# Shaping a minibinder against an acyl carrier protein

The binding site on this acyl carrier protein from Actinomycetes poses a mixed chemical problem. Along one helix, exposed valine and isoleucine give way to threonines and then a cluster of glutamates, so a binder meets nonpolar, hydrogen-bonding and negatively charged surface in quick succession.

Target sequence: MYDTTTNDITTTDDIRTELQDWLCAYLAEELRLPEGSIDPEQPMSAYGLDSVRAITLITEAEELTGCELDPNALWEFPTVVSFAGLLAEHVTAAVTSGPPLAK

Starting minibinder, 91 residues: SPPPVSPAEREELKEIEELRNELTGEFRKIVRQKKAIRREAEAEGLSEEEARRLQRAFVLRSKERIKEEFRDAMKFPAIRSFVDSFIELLL

In silico complex, binder last:
Amino acid sequence: MYDTTTNDITTTDDIRTELQDWLCAYLAEELRLPEGSIDPEQPMSAYGLDSVRAITLITEAEELTGCELDPNALWEFPTVVSFAGLLAEHVTAAVTSGPPLAK
Amino acid sequence: SPPPVSPAEREELKEIEELRNELTGEFRKIVRQKKAIRREAEAEGLSEEEARRLQRAFVLRSKERIKEEFRDAMKFPAIRSFVDSFIELLL
């Protein structure tokens, strides 16, 4: 699970950067593209992310961050930059208000 | 020029969209459980091959459950394609 301990200089921007890196790596692997080829400012659909793969991406992101996301989140946040921003906001909020819901 | 979408066609498209949303919820549960199966298999010391076999069996059972629960929805080719694409991705 993502470690959100904040004794270091960890900010929303640091978390966003880590999530962007994770997303770019995930997309490159999932879509069989060269590492480093994902432009964080392009819509992920431009690289061939379809609705079925989007479901698995959202689920993986939820598992990584402990967030619960709207099933249509990628409609509103279609780029790595925007989606990582959404995730970082959730992670930052969870750290300040306590851990995500435990099973 | 092409005719406008009829009221019946509009209702069908809305029904298909609602079914896709409901299926998306089910698909997310299946993805989570597939990952949990791998995690549990690793904790029990099973080989990677055995873990993949357990995951594949689960996905195939999930396919059957989805097709039964959404039997009426399978009348729509778009819904059949959506389900088939999801299952193929997970297998």
């Amino acid at each position: 699970m993502y470690d959100t301990t904040t004794n270091d200089i960890t900010t929303t921007d640091d978390i966003r950067t880590e999530l962007q890196d994770w997303l770019c790596a995930y997309l490159a692997e999932e879509l069989r593209l060269p590492e480093g080829s994902i432009d964080p400012e392009q819509p992920m659909s431009a690289y061939g992310l379809d609705s079925v793969r989007a479901i698995t991406l959202i689920t993986e992101a939820e598992e990584l961050t402990g967030c619960e996301l709207d099933p249509n989140a990628l409609w509103e946040f279609p780029t790595v930059v925007s989606f990582a921003g959404l995730l970082a906001e959730h992670v930052t909020a969870a750290v300040t208000s306590g851990p995500p819901l435990a099973k | 020029s092409p005719p406008p979408v009829s009221p019946a066609e509009r209702e069908e498209l809305k029904e298909i969209e609602e079914l896709r949303n409901e299926l998306t919820g089910e698909f997310r549960k299946i993805v989570r459980q597939k990952k949990a199966i791998r995690r549990e298999a690793e904790a029990e010391g099973l080989s990677e091959e055995e873990a993949r076999r357990l995951q594949r069996a689960f996905v195939l059972r999930s396919k059957e459950r989805i097709k039964e629960e959404f039997r009426d929805a399978m009348k729509f080719p778009a819904i059949r394609s959506f389900v088939d694409s999801f299952i193929e991705l997970l297998l």

The binder's first helix runs along the target from S51 to E63, while its third helix covers the area around target V52. All structures and binding effects described here are computed, with no measurement behind them. Each step makes several replacements in the baseline, which is the best design so far. Residues belong to the binder unless marked as the target's.

## 1. G25D + R38K + F70Y + S85E

S85, in the third helix, only grazes target V52, while G25, R38 and F70 have no lasting contact with the target. As far as predicted binding goes, the set is about neutral, and the baseline stays. E85 still only brushes target V52 and the other new residues remain off the interface, which probably explains why so little changes.

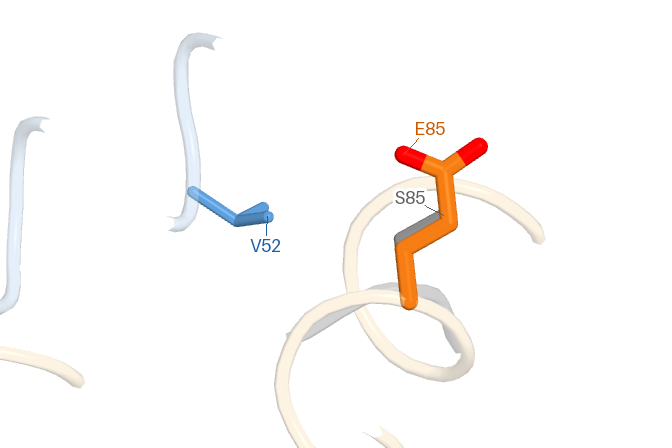
S85E beside target V52, with the old side chain in gray, the new one in orange and the target in blue. The close-ups each come from a single predicted structure, whose polar contacts are dashed; a bond that most other predictions lack is treated as absent in the text.

## 2. T24M + G25D

T24, in the first helix, rests against target I55, and its neighbor G25 has no regular partner. T24M + G25D versus the baseline: predicted to be much weaker, and not kept. The variant cannot be placed reliably on the target. G25D is tolerated within step 1, which casts suspicion on the longer methionine, but neither replacement is tested alone.

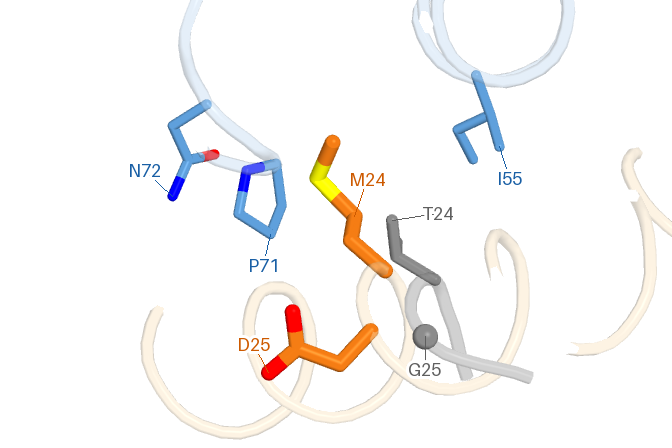
T24M + G25D near target I55, P71 and N72.

## 3. R20L + T24M + K35R + S81A

R20 hydrogen-bonds to target S51, and T24 touches target I55. K35 lies against target E60 and E63, forming a salt bridge with the former, while S81 is outside the interface. The predicted call is that binding falls sharply, so the baseline holds. No dependable complex emerges. T24M is shared with step 2, but the other replacements could also contribute.

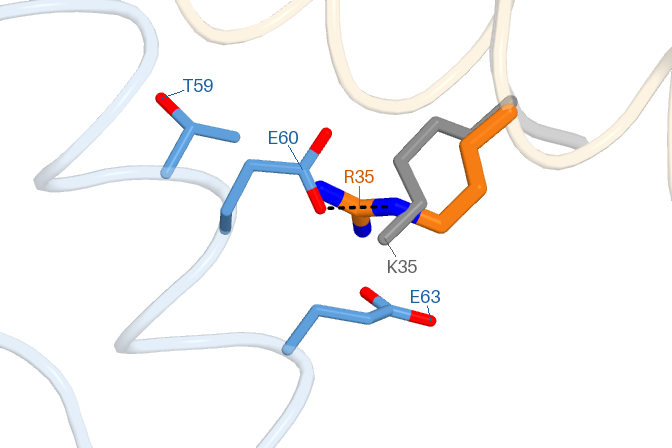
K35R with target T59, E60 and E63.

## 4. N21S + F27L

In the first helix, N21 skims target N72 and the F27 ring sits against target I55. For predicted binding, the pair is detrimental and is dropped. The bound arrangement is uncertain, though one plausible reading is that leucine covers the target's isoleucine less fully than a broad aromatic ring does.

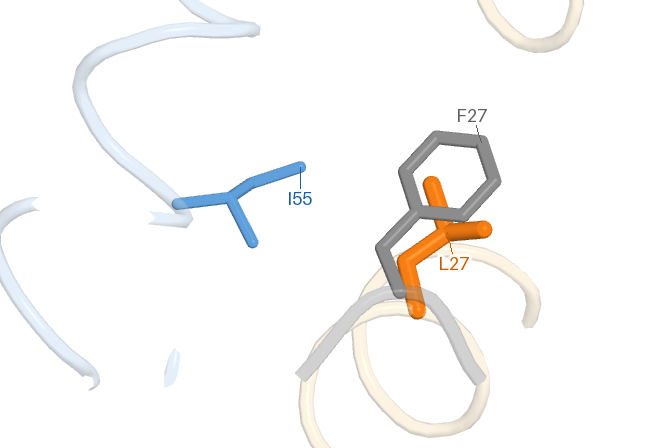
F27L beside target I55.

## 5. R32G + K35T + F82Y + L90I

R32 and K35 form salt bridges with target E62 and E60, respectively. F82 covers target V52 and I55, and L90 just reaches target T56. Against the baseline, this variant is computed to be far weaker and is set aside. Its position on the target is unresolved. Removing positive charges opposite the glutamates is a likely cost, and glycine may loosen the helix, but the individual effects cannot be separated.

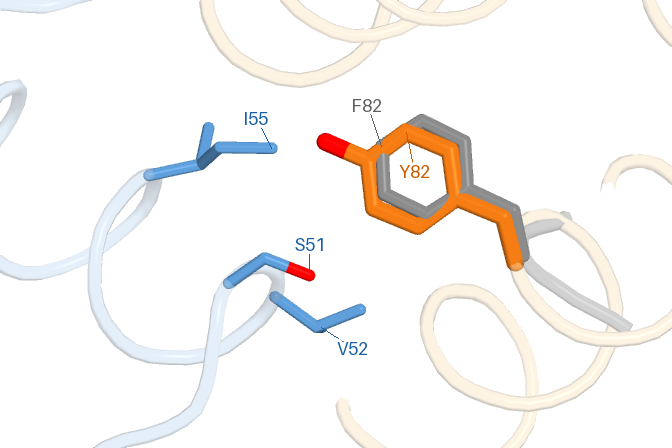
F82Y, overlaid on the earlier design's pose, with target S51, V52 and I55.

## 6. V31D + Q33E

V31, in the first helix, leans on target T59, whereas Q33 makes no sustained contact. The prediction is that V31D + Q33E enhances binding, and it becomes the baseline.

D31 touches target T56 and T59 and hydrogen-bonds to the latter. K35 also gains packing and a hydrogen bond with target T59, and R39 settles against target E63. Aspartate can accept a hydrogen bond from a threonine hydroxyl, as valine cannot. That makes it the likelier contributor, although E33, still off the interface, arrives with it.

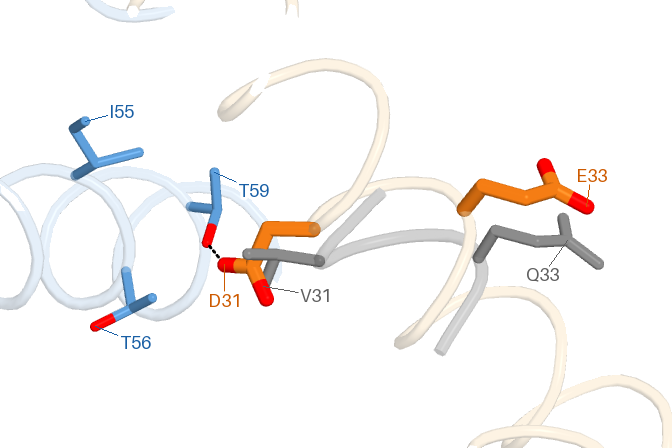
V31D + Q33E with target I55, T56 and T59.

## 7. R39K + F82D

R39 lies along target E63 in a salt bridge, and F82 contacts target V52. Where modelled binding is concerned, the pair is highly detrimental and is discarded. There is no trustworthy placement to inspect. A carboxylate is probably costly to bury against valine, and lysine may reach the target's glutamate less well than arginine.

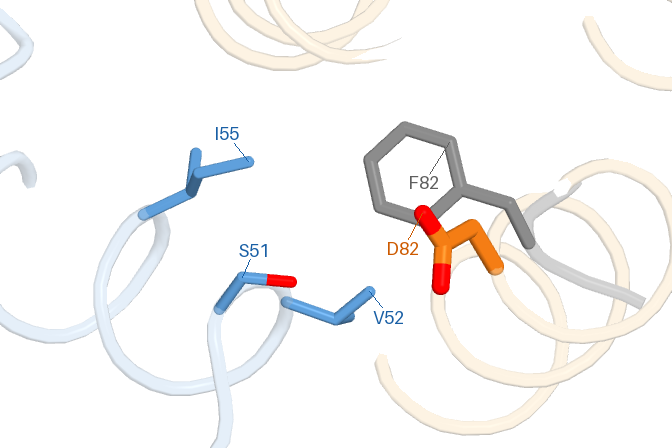
F82D near target S51, V52 and I55.

## 8. A57E + F82Y

A57, in the second helix, does not engage the target, while F82 meets target V52. A57E + F82Y versus the baseline: stronger by prediction, so both replacements are carried forward.

Y82 keeps the contact with target V52, and E57 finds no partner, so the contacts do not explain the gain. Tyrosine retains the ring and adds a hydroxyl that may suit the edge of a nonpolar patch. Its presence here also suggests that the loss in step 5 owes more to its companions.

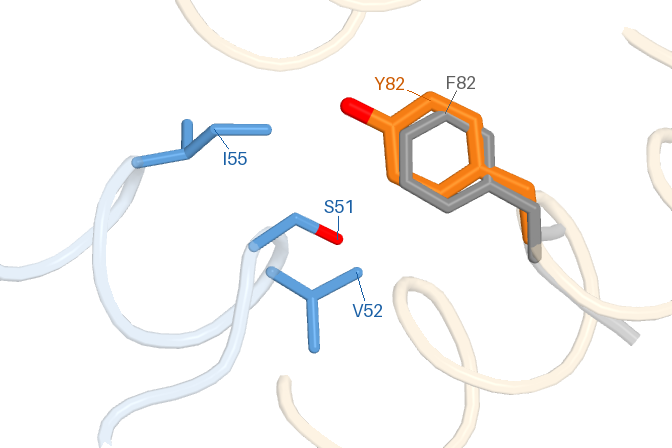
F82Y near target S51, V52 and I55.

## 9. D31E + R39T + S85W + F86L

D31 touches target T56 and hydrogen-bonds to target T59, R39 pairs with target E63, and S85 and F86 both meet target V52. The computed call is greatly reduced binding, and the set is rejected. With no reliable bound structure, the cause stays open. Threonine cannot keep the salt bridge, and the third-helix replacements reshape the surface facing the target's valine.

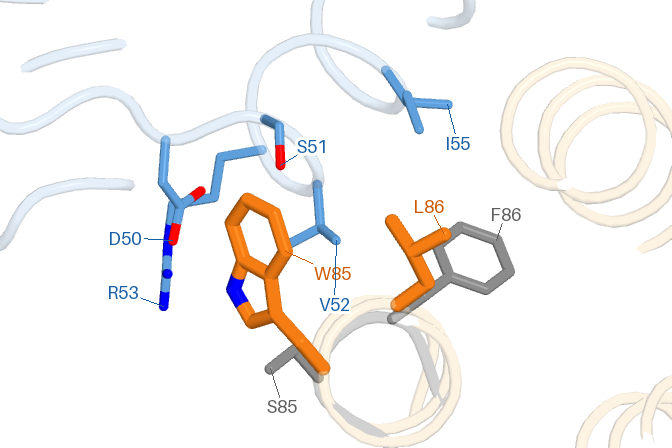
S85W + F86L, overlaid on the earlier design's pose, with target D50, S51, V52, R53 and I55.

## 10. T24M + A78V

T24 contacts target I55, while A78 in the third helix has no stable partner. For expected binding, the pair is detrimental, leaving the baseline unchanged. M24 keeps target I55 and extends to target P71, and V78 stays out of contact. The extra reach brings no net benefit, and the contacts do not reveal why.

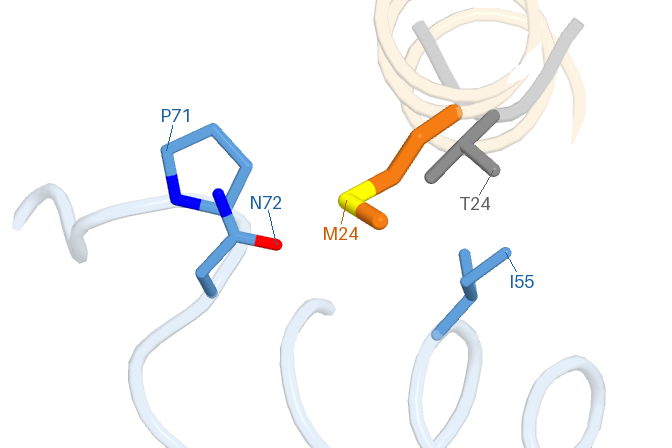
T24M with target I55, P71 and N72.

## 11. D31L + K63Y

D31 sits against target T56 and T59, hydrogen-bonding to the latter. The binder's K63, in the second helix, is off the interface. Compared with the baseline, the variant is predicted to bind far more weakly and is dropped.

L31 touches target I55 and T59 but offers no hydrogen bond, and Y63 remains unengaged. K35 also loses its hydrogen bond to target T59 and its packing against target E60. This suggests that the polar network around the threonine is worth more than added nonpolar contact.

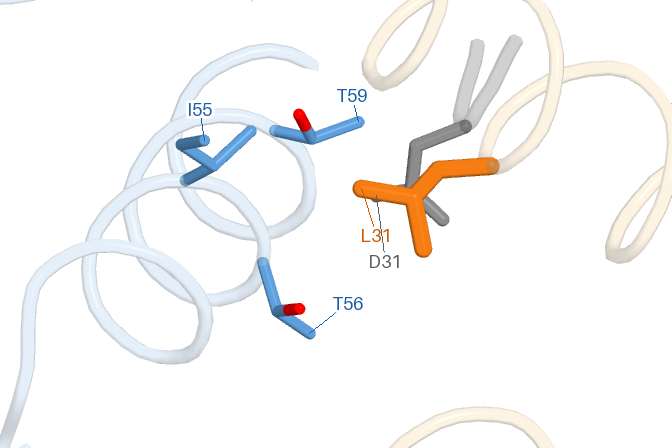
D31L with target I55, T56 and T59.

## 12. T24M + Y82F

T24 lies against target I55, and Y82 against target V52. The predicted call is a large reduction in binding, so neither replacement stays. M24 and F82 keep those same partners, and R28 adds contact with target I55, leaving no evident structural cause. The larger loss than in step 10 hints that the tyrosine hydroxyl matters.

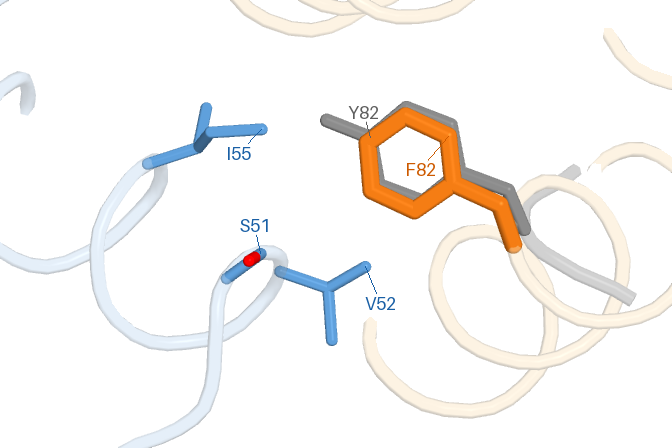
Y82F beside target S51, V52 and I55.

## 13. F27G + L89Y

F27 covers target I55, and L89 in the third helix rests on target V52 and R53. As far as computed binding goes, the pair is severely detrimental and is not retained. No convincing complex is obtained. Glycine removes the ring altogether, consistent with step 4 in suggesting a need for bulk at position 27, though tyrosine may also crowd position 89.

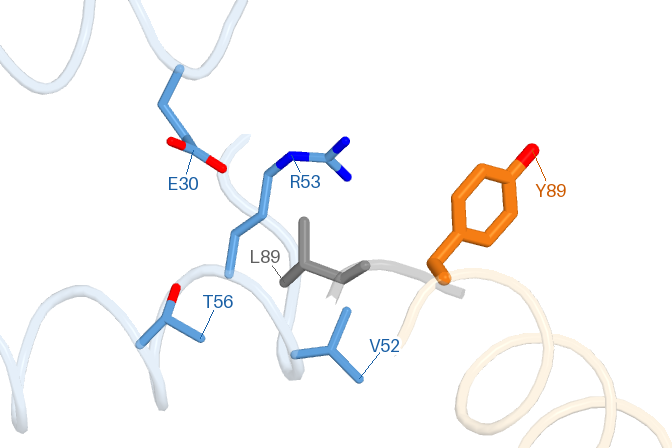
L89Y, overlaid on the earlier design's pose, with target E30, V52, R53 and T56.

## 14. R20M + D31L + Y82F + F86Y

R20 now only brushes target S51. D31 engages target T56 and T59, while Y82 and F86 share target V52. This set versus the baseline: predicted to be much weaker, and discarded. Its contacts cannot be read with confidence, but D31L and Y82F each appear in earlier large losses and are reasonable suspects.

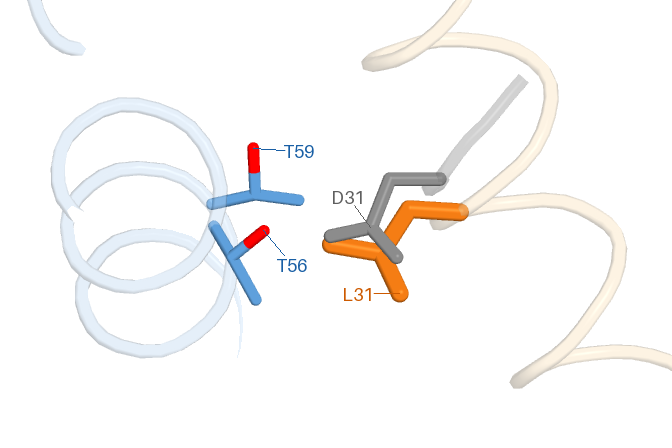
D31L beside target T56 and T59.

## 15. T24M + S85E

T24 touches target I55, and S85 touches target V52. The prediction is that the pair does essentially nothing to binding, so the baseline stands. M24 reaches target I55 and P71, E85 keeps target V52, and K35 adds contact with target E63. Methionine can therefore be accommodated at position 24. E85 may offset a cost, although this step cannot establish that.

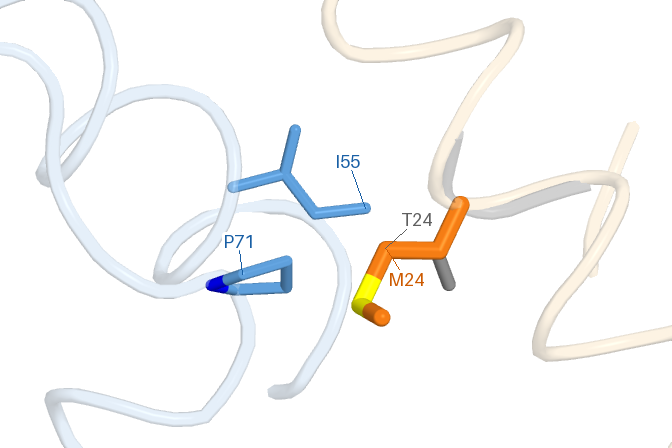
T24M beside target I55 and P71.

## 16. R20A + R28M + K35R + S85E

R20 grazes target S51, and S85 meets target V52. R28 lies against target T59 and P71, forms a salt bridge with target E62 and hydrogen-bonds to the backbone of target L69. K35 bonds to target T59 and E60. For predicted binding, the combination is beneficial, and the whole set enters the baseline.

M28 gives up the polar links and nestles against target I58 and P71. R35 keeps the lysine's partners and adds a salt bridge to target E63. A20 is out of contact, and E85 stays on target V52. Elsewhere, Y82 gains target S51 while D31 loses target T56. Methionine plausibly suits the nonpolar groove, and arginine's broad charged end can span neighboring glutamates, but no replacement can take sole credit.

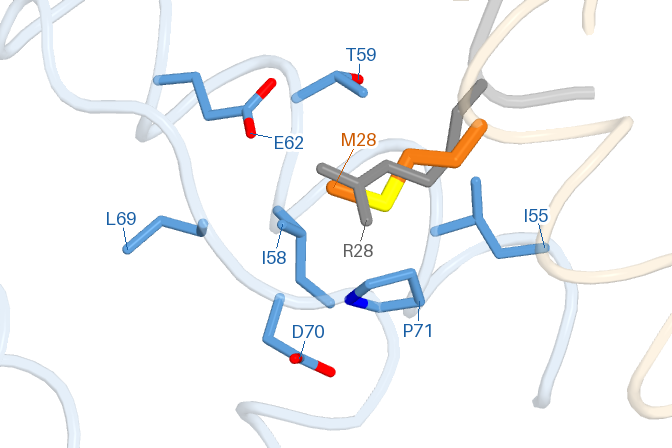
R28M among target I55, I58, T59, E62, L69, D70 and P71.

## 17. R35N + E85W

R35 hydrogen-bonds to target T59 and bridges target E60 and E63, while E85 rests against target V52. Relative to the baseline, the variant is expected to be far weaker and is rejected. Its binding geometry is uncertain. Short, neutral asparagine cannot reproduce the salt bridges, and tryptophan at position 85, also present in step 9, may be too bulky.

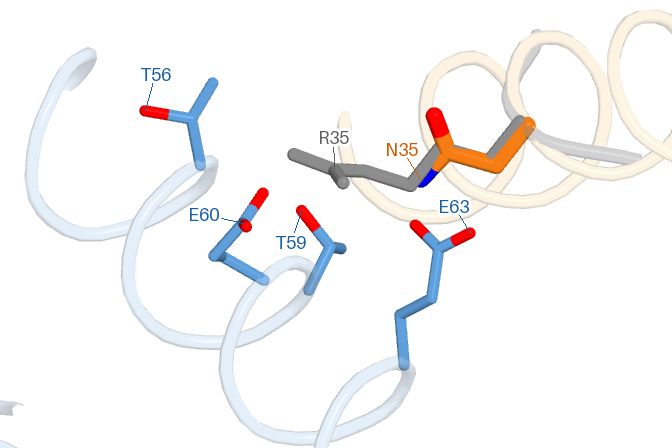
R35N, overlaid on the earlier design's pose, with target T56, T59, E60 and E63.

## 18. D31E + E85R

D31 hydrogen-bonds to target T59, and E85 contacts target V52. The computed call is that binding drops steeply, so the baseline remains.

E31 still touches target T59, but its hydrogen bond moves to target T56, with which L89 loses contact. R85 only skims target D50 and V52. Since the charge at position 31 is unchanged, the extra length may put the carboxylate out of register, though the charge reversal at position 85 could also be responsible.

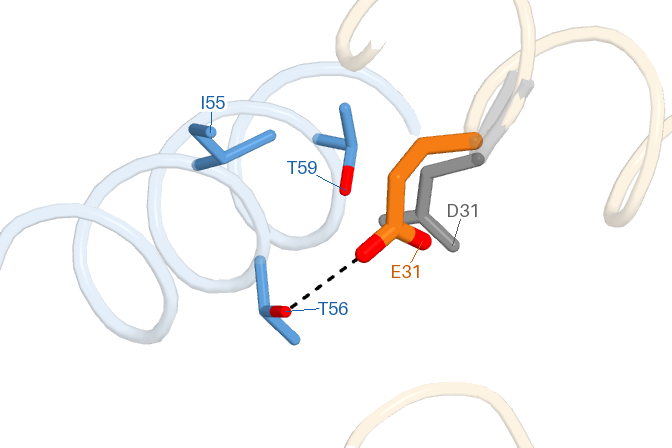
D31E with target I55, T56 and T59.

## 19. T24M + D31L + Y82F + D84E

T24 meets target I55, D31 bonds to target T59, and Y82 covers target S51 and V52. D84 has no persistent contact. In terms of predicted binding, the set is strongly detrimental and is not adopted.

M24 spreads over target I55, P71 and W75, L31 and F82 both add target I55, and E84 stays unengaged. However, the hydrogen bond from position 31 disappears. R35 loses its salt bridge with target E63, although it rests against that residue and gains a hydrogen bond to the backbone of target T59. Wider nonpolar contact apparently fails to repay the lost polar interactions.

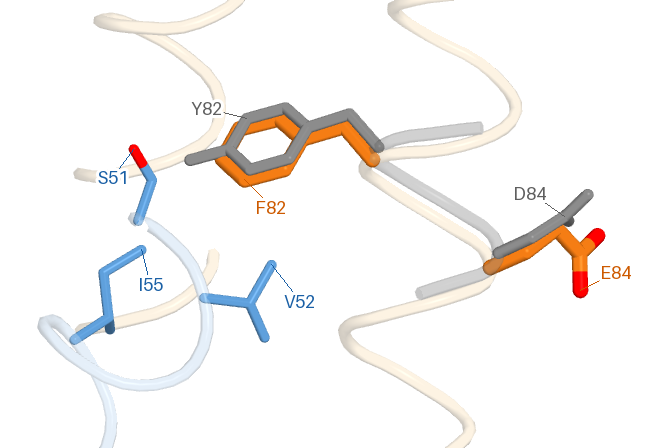
Y82F + D84E with target S51, V52 and I55.

## What this target wants from a binder

The best design overall is the baseline from step 16, which is predicted to bind far better than the start. It carries R20A + R28M + V31D + Q33E + K35R + A57E + F82Y + S85E.

Final sequence: SPPPVSPAEREELKEIEELANELTGEFMKIDREKRAIRREAEAEGLSEEEARRLQREFVLRSKERIKEEFRDAMKFPAIRSYVDEFIELLL

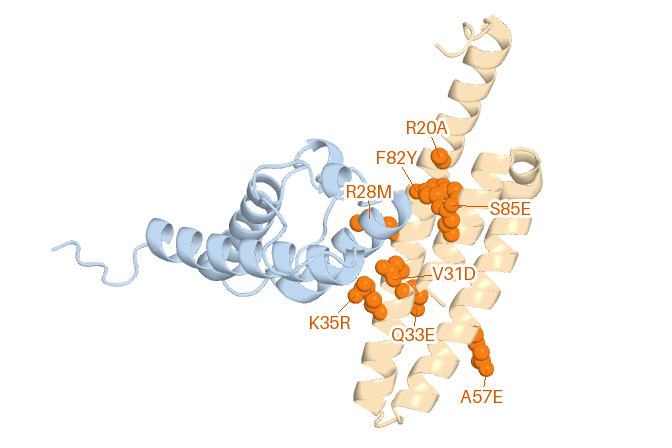
The whole final complex, with the target in pale blue, the binder in pale orange and side chains that differ from the start as orange spheres.

At the acidic end of the site, the predictions favor long, positive side chains: R32 for target E62, R35 for target E60 and E63, and R39 for target E63. R32 also hydrogen-bonds to the backbone of target L69. In the middle, they favor a short hydrogen-bond acceptor, D31, which joins R35 in engaging target T59.

On the nonpolar surface, they favor compact T24 and aromatic F27 against target I55, with flexible M28 against target I58 and P71. Aromatic Y82 and F86, aliphatic L89 and the E85 side chain surround target V52.

Because every step combines replacements, the warnings are inferences. The predictions argue against leucine or glutamate at position 31, a smaller residue at 27, aspartate or a return to phenylalanine at 82, tryptophan or arginine at 85, and removing the positive charges at 32, 35 and 39. Methionine at 24 never appears in an improvement. Overall, they favor matching side-chain length and polarity to each part of the site over simply adding contact.